Biochemist: The target is an HTH hxlR-type domain-containing protein.

Target sequence: MERKISDEECPVRKSMQIFAGKWTLLIIFQINRRIIRYGELKRAIPGISEKMLIDELKFLCGKGLIKKKQYPEVPPRVEYSLTPLGEKVLPIIDEIAKFGMENL

Starting minibinder sequence: SDNVPSPDETDEEKIARLTRQLRRLIRQARRYGRNARRHLRRYEALVAAGDDSEDAKREKDEAAYNIAMNRFFRKFARRTIRRIRRELRELRQ

Backbone model:
Amino acid sequence: MERKISDEECPVRKSMQIFAGKWTLLIIFQINRRIIRYGELKRAIPGISEKMLIDELKFLCGKGLIKKKQYPEVPPRVEYSLTPLGEKVLPIIDEIAKFGMENL
Amino acid sequence: SDNVPSPDETDEEKIARLTRQLRRLIRQARRYGRNARRHLRRYEALVAAGDDSEDAKREKDEAAYNIAMNRFFRKFARRTIRRIRRELRELRQ
């Protein structure tokens, strides 16, 4: 008797919908276990377009992987950090990087 | 593989294995740094050229991504180097 797992319900496929994003893991890695300002994050990824970074941050916020905090300053200060769920991605990034460096 | 610990590995064998791994990672980190600088120069040249064609935009995006990827791997290699250096210090006490 075959155990059925549909492609849309597969936990691996669901995870890859997040991880396969071009900039997604790099952004999570750059945020790390710190609170980082938008400008610092953008400078940490030279050449990334404003549009791409904003879109990726919206996506990650929408997935509950990062949180955004805006402070009422002039000009406004915006900070990002990983949620507890987002922090679970860090060891996954470590293993992907380890595999690539050691085997590819 | 010399990167895979043996269950009955001696401390001397572990030191040798970690030392080989450390040397490889240092070379890799240097290569990632050189690659990142090469792609940065490419990115800067494309910006300076001022070409607004779709091909130029694609090349700039690719260069930017390669800068980020090489810096990512360099950071990760450096972190791993620090961990291995600490482990070697502990084994040599």

All structures and binding effects discussed here are computed, not measured.

Is Phe72Met+Lys75Phe in the binder deleterious to binding?

Structural biologist: No, it is predicted to be highly advantageous, and this mutant becomes the template for further mutations. Both positions lie in the binder's second helix. Phe72 touches target Leu26, Phe29, Ile93 and Ala97, whereas methionine keeps just Leu26 and Phe29. Position 75 stays against target Phe29, and binder Tyr65 gains target Leu26. An aromatic partner may suit Phe29 better than lysine, and flexible methionine may fit more easily, but their contributions cannot be separated.

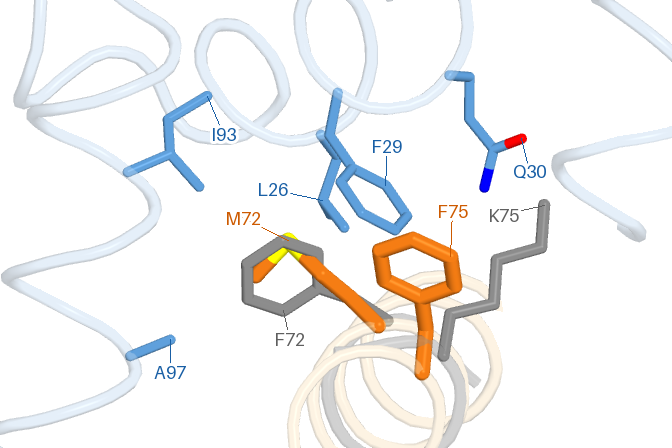
Phe72Met+Lys75Phe, with old side chains in gray, new ones in orange, and target Leu26, Phe29, Gln30, Ile93 and Ala97 in blue. Only one of the repeated predictions is pictured each time, with dashes for its possible hydrogen bonds; the description keeps to bonds found in a majority of the models.

Biochemist: Would you rate Tyr65Trp+Arg92Gly as positive, negative or null for affinity?

Structural biologist: Null, most likely, going by the prediction, so the template stays. At position 65 in the second helix, either ring rests against target Lys22, Trp23 and Leu26. Position 92, at that helix's end, has no lasting contact with the target as arginine or glycine.

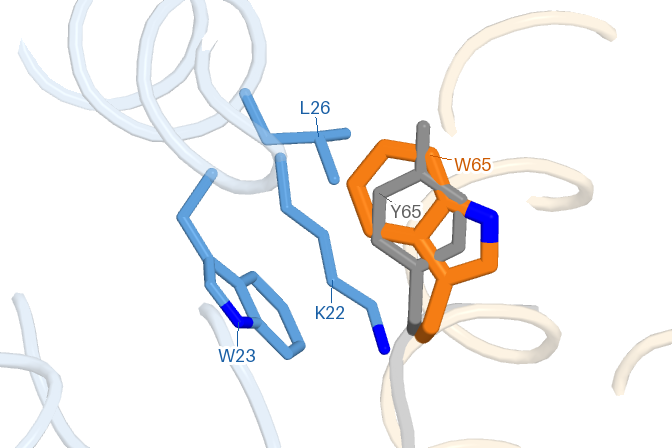
Tyr65Trp beside target Lys22, Trp23 and Leu26.

Biochemist: With Gln21Arg+Tyr43Val+Tyr65Trp, is binding tightened or loosened?

Structural biologist: Tightened, by the look of the model, and this becomes the template. In the first helix, Arg21 forms a salt bridge with target Glu102 where glutamine has no steady partner, and Val43 keeps tyrosine's contact with target Gly47. Trp65 retains the old packing and adds a hydrogen bond to the backbone of target Lys22, while binder Ile67 gains target Pro46. The new charge pair plausibly helps, especially as the earlier mutant with Tyr65Trp is neutral, but no mutation is isolated here.

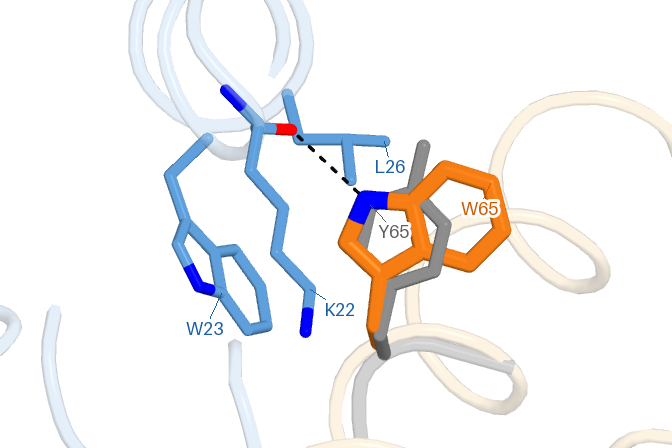
Tyr65Trp with target Lys22, Trp23 and Leu26.

Biochemist: Is Arg31Trp deleterious to binding?

Structural biologist: No, it is predicted to be neutral, and it is not kept. Neither side chain at this first-helix position holds on to the target, so the large ring presumably has nothing to pack against. Binder Phe73 picks up target Gly100, with no evident benefit.

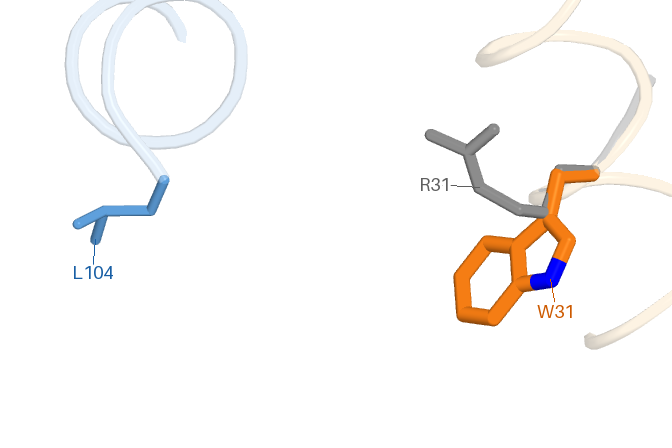
Arg31Trp with target Leu104.

Biochemist: Is Asn3Gly+Phe73Ile+Phe76Pro positive, negative or null for affinity?

Structural biologist: Strongly negative, as computed. Binder Phe76 spans target Phe29, Ile93, Asp94, Ala97 and Met101, but proline reaches only Ala97. Position 73 keeps target Ala97 and loses Met101, and loop position 3 loses target Glu102. Binder Gln28 and Ala77 now lean on Met101, although Gln28 gives up its hydrogen bond there. Removing aromatic packing and putting proline in a helix are both likely costs, in unknown shares.

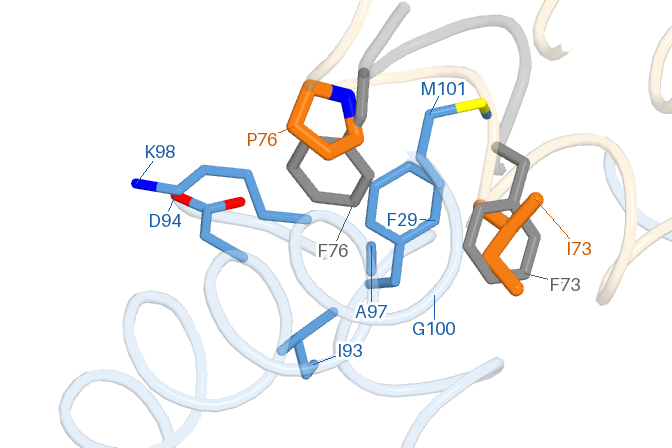
Phe73Ile+Phe76Pro facing target residues including Phe29, Ile93, Ala97 and Met101.

Biochemist: Does Arg31Leu+Arg71Glu tighten or loosen binding?

Structural biologist: Seemingly neither, in the model, so the template stands. Position 31 still has no steady partner. Arg71 in the second helix touches target Pro46 and glutamate does not, which suggests that this contact is dispensable.

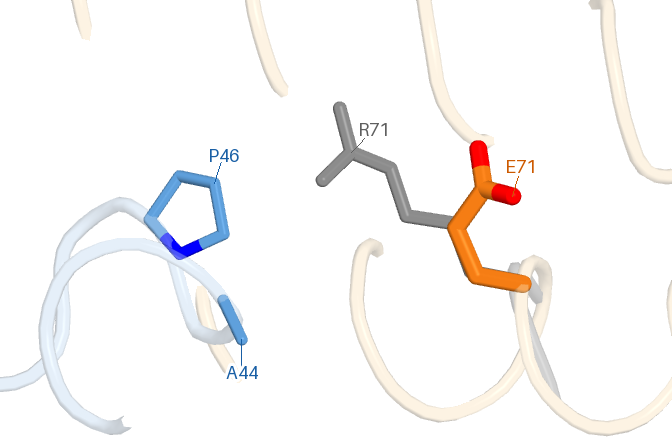
Arg71Glu near target Ala44 and Pro46.

Biochemist: Is Ala64Leu+Phe76Met deleterious?

Structural biologist: Yes, severely so in the prediction, which yields no reliable bound arrangement. In the template, Ala64 sits against target Trp23 and Gly47, while Phe76, farther along the second helix, covers the patch around target Ile93 and Ala97. Leucine may crowd the first site and methionine may cover the second poorly, but there are no dependable new contacts to check.

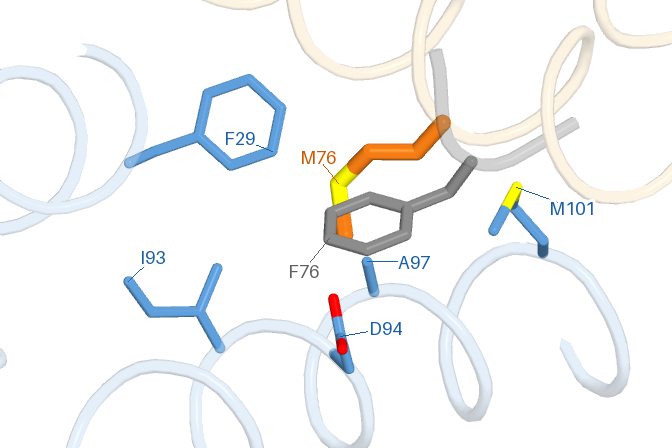
Phe76Met with target Phe29, Ile93, Asp94, Ala97 and Met101.

Biochemist: How do you rate Met69Arg for affinity?

Structural biologist: Negative, most likely, on the computed result. Both side chains reach from the second helix to target Leu26, but arginine brings a charge to that hydrophobic neighbor, which may be the trouble. Binder Gln28 and Tyr32 also lose their hold on target Met101, and binder Phe73 leaves target Ala97, though binder Ala77 gains Met101.

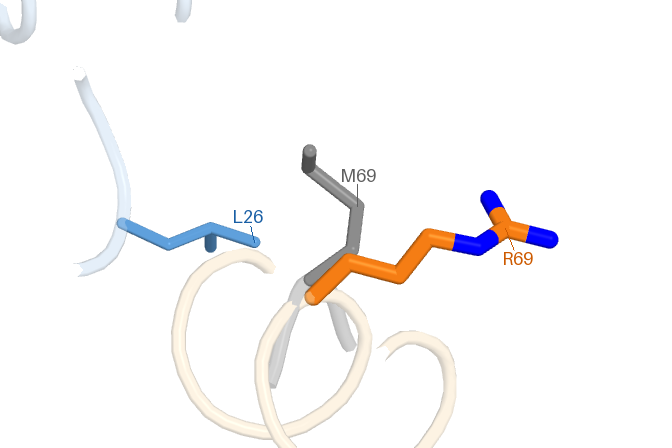
Met69Arg beside target Leu26.

Biochemist: With Asp61Phe, is binding tightened or loosened?

Structural biologist: Greatly loosened, the model suggests. Asp61 in the second helix makes a salt bridge with target Lys22. Phenylalanine instead lies against target Lys22, Trp23 and Met52. The added nonpolar contact apparently cannot replace a negative charge beside that lysine.

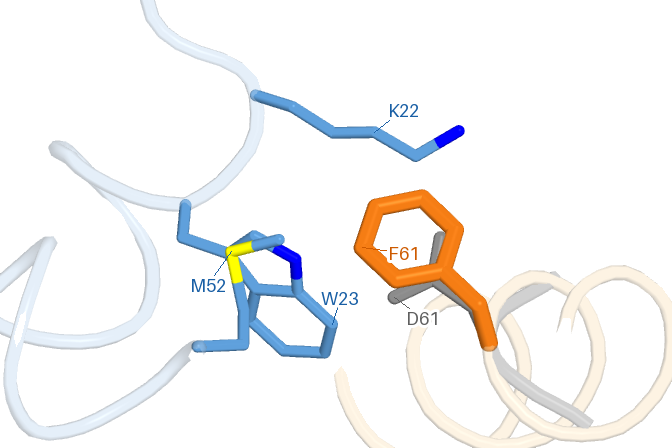
Asp61Phe with target Lys22, Trp23 and Met52.

Biochemist: Is Gln28Leu+Asp61Ala+Phe75Arg deleterious to binding?

Structural biologist: Yes, it is predicted to be very deleterious, and the binder sits differently on the target. Gln28's hydrogen bond to the backbone of target Met101, Asp61's salt bridge with target Lys22 and Phe75's packing against target Phe29 all disappear. None of the replacements finds a stable partner, and the blame cannot be assigned to any one.

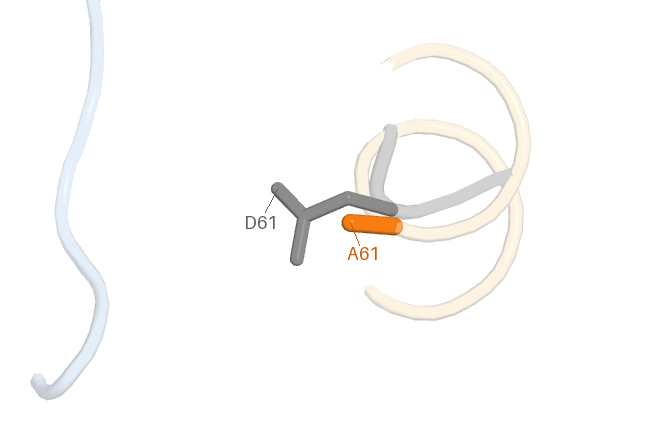
Asp61Ala, with the old binder laid onto the new pose and no target residue close enough to draw.

Biochemist: Would you call Arg79Tyr positive, negative or null?

Structural biologist: Negative, most likely, for predicted affinity. Arg79 in the second helix pairs with target Asp94, whereas uncharged tyrosine makes no persistent contact. As this is the only mutation, the salt bridge appears worth having.

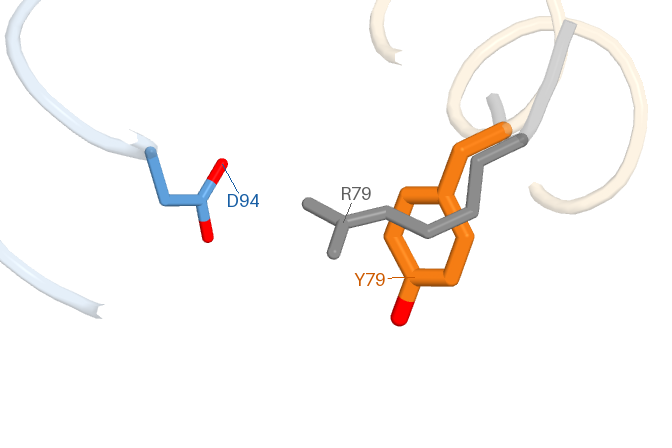
Arg79Tyr with target Asp94.

Biochemist: Does Ala64Leu+Trp65Phe+Met69Gln tighten or loosen binding?

Structural biologist: It is expected to loosen it sharply, and the binder cannot be placed with confidence. In the template these positions together cover target Lys22, Trp23, Leu26 and Gly47. Leucine adds bulk, phenylalanine lacks tryptophan's hydrogen-bond donor, and glutamine brings polarity toward Leu26. Both mutants carrying Ala64Leu lack a clear binding mode, which casts suspicion on it without proving it responsible.

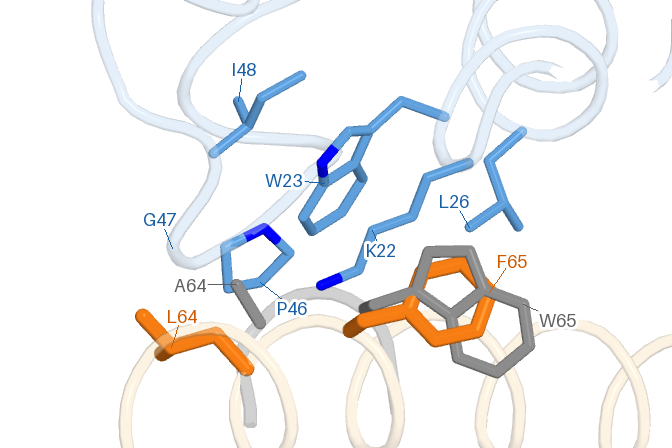
Ala64Leu+Trp65Phe with target Lys22, Trp23, Leu26, Pro46, Gly47 and Ile48.

Biochemist: Is Ala68His deleterious?

Structural biologist: Yes, the computed loss of binding is large, and no trustworthy complex emerges. Ala68 in the second helix sets its methyl group against target Leu26. A bigger, polar ring probably does not fit where the helix comes so close.

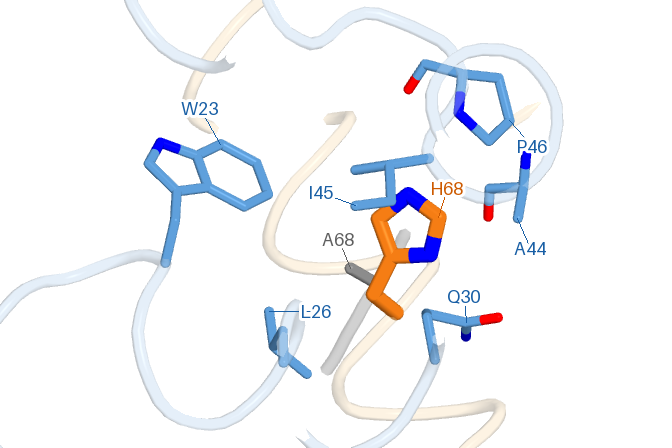
Ala68His among target Trp23, Leu26, Gln30, Ala44, Ile45 and Pro46.

Biochemist: Is Met69Ala positive, negative or null for affinity?

Structural biologist: Positive, most likely, according to the prediction, and this mutant becomes the template. Alanine still touches target Leu26, as methionine does, and binder Phe73 gains target Gly100. Given that arginine fares worse here, a small nonpolar residue may let the helix settle more comfortably, although the contacts alone say little about why.

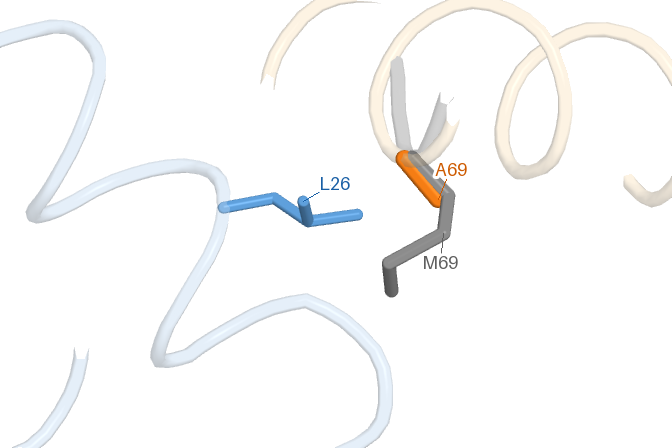
Met69Ala beside target Leu26.

Biochemist: With Met72Ala, is binding tightened or loosened?

Structural biologist: Much loosened, by the look of the model. In the current template Met72 reaches target Leu26, Phe29 and Ile93, while alanine reaches only Phe29. Binder Ala69 also loses target Leu26, and binder Phe73 loses target Gly100. Shortening this side chain probably leaves a hollow in the hydrophobic middle of the interface.

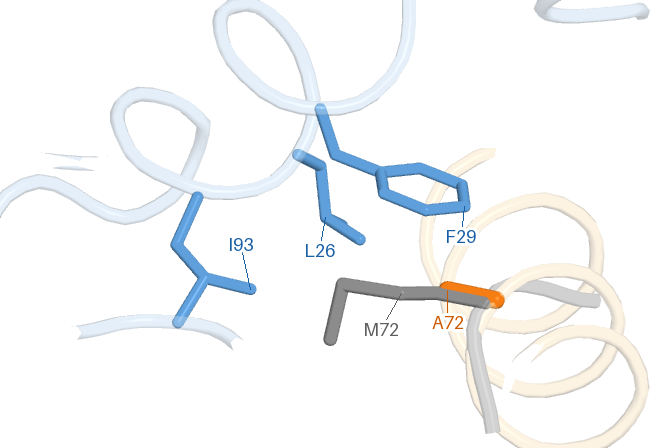
Met72Ala with target Leu26, Phe29 and Ile93.

Biochemist: Is Met72Ile+Ala77Ile deleterious to binding?

Structural biologist: Yes, strongly, as predicted. Ile72 keeps target Leu26 and Phe29 but misses Ile93. Ile77 presses on target Met101, which alanine only grazes. Meanwhile binder Gln28 and Tyr32 lose Met101, and binder Asn3 loses target Glu102. Branched isoleucine may lack methionine's reach, or bulk at 77 may push the first helix away from the target; either could account for it.

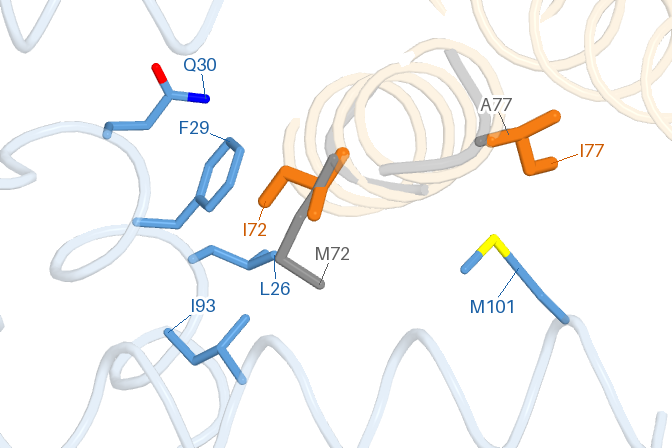
Met72Ile+Ala77Ile with target Leu26, Phe29, Gln30, Ile93 and Met101.

Biochemist: How would you rate Met72Glu+Phe76Trp+Ala77Leu?

Structural biologist: Heavily negative for computed affinity, with no credible docked structure. Glutamate puts a charge where Met72 meets hydrophobic target Leu26, Phe29 and Ile93. The other mutations enlarge side chains facing target Met101. Charge burial and crowding are both plausible, but this mutant cannot distinguish them.

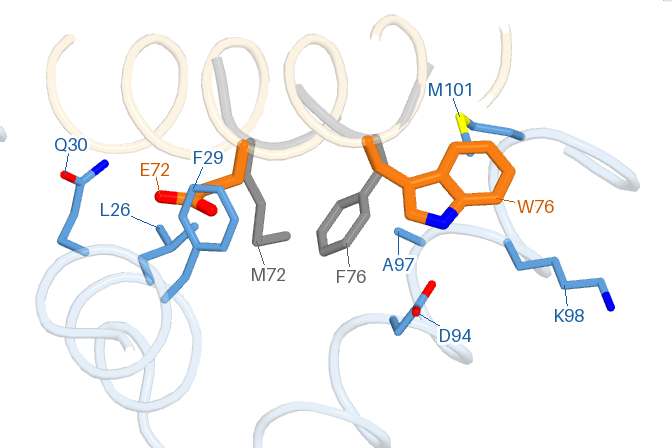
Met72Glu+Phe76Trp laid onto the earlier design's pose, with target residues including Leu26, Phe29, Ala97 and Met101.

Biochemist: Does Ala64Ile tighten or loosen binding?

Structural biologist: It loosens it greatly in the model. Isoleucine keeps target Gly47 but exchanges Trp23 for Ile48. Along the helix, binder Ile67, Ala69 and Met72 lose target Pro46, Leu26 and Ile93, respectively. Bulk here seems to act as a wedge, which also fits both mutants containing Ala64Leu.

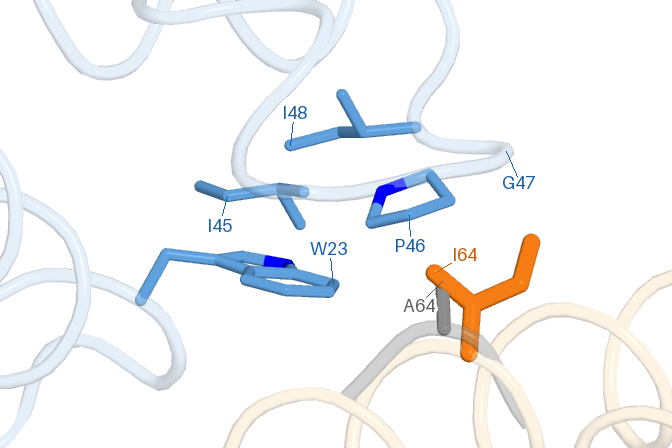
Ala64Ile with target Trp23, Ile45, Pro46, Gly47 and Ile48.

Biochemist: Is Ala68Phe deleterious to binding?

Structural biologist: Yes, the predicted penalty is large. Alanine touches target Leu26, and the ring extends to target Trp23, Ile27, Gln30 and Ile45 as well. Binder Leu40 gains target Pro46, but binder Ala64 and Phe73 lose target Trp23 and Gly100, respectively. Since histidine also fares badly, size is the likely problem, and the extra contacts may reflect crowding.

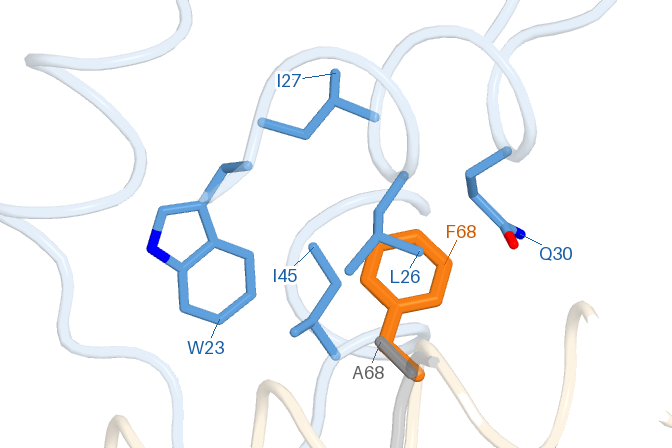
Ala68Phe among target Trp23, Leu26, Ile27, Gln30 and Ile45.

Biochemist: Which design comes out best overall?

Structural biologist: The template carrying Gln21Arg+Tyr43Val+Tyr65Trp+Met69Ala+Phe72Met+Lys75Phe. It is predicted to bind far better than the starting design, with a confidently modelled interface.

Final sequence: SDNVPSPDETDEEKIARLTRRLRRLIRQARRYGRNARRHLRRVEALVAAGDDSEDAKREKDEAAWNIAANRMFRFFARRTIRRIRRELRELRQ

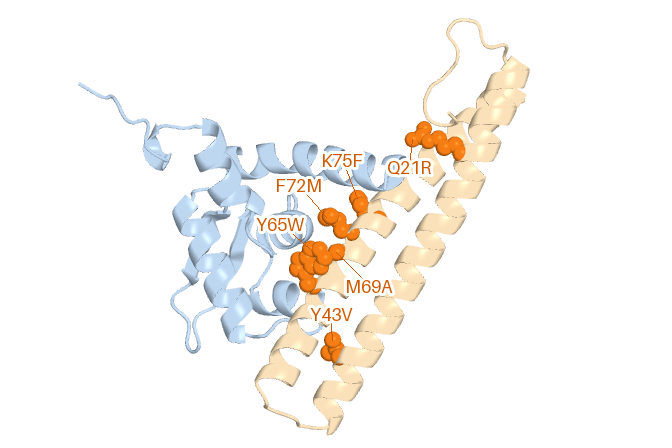
The whole final complex, with the target pale blue, the binder pale orange, and side chains that differ from the start as orange spheres.

Biochemist: What does this target want from a binder?

Structural biologist: The predictions favor a hydrophobic face on the second helix, with large and small side chains in particular places. Long, flexible Met72 reaches target Leu26, Phe29 and Ile93. Around it, aromatic Phe73, Phe75 and Phe76 together cover target Phe29, Ala97 and Met101, and Trp65 lies against target Lys22, Trp23 and Leu26, though the evidence for these rings comes from combined mutations. Alanine is favored at binder positions 64, 68 and 69, where the helix seems to need a close approach.

They also favor polar partners around that face: binder Asp61 and Glu62 for target Lys22, binder Arg79 for target Asp94, binder Arg21 for target Glu102, and binder Gln28 for the backbone of target Met101. Of these, Asp61 and Arg79 have the support of single mutations. Binder positions 31, 71 and 92 appear tolerant of the changes tried.

The predictions argue against bulk at 64 or 68, arginine at 69, a shortened side chain at 72, and trading a salt bridge for an aromatic ring. Less certainly, they also disfavor a charge at 72, replacing Phe76 and enlarging Ala77.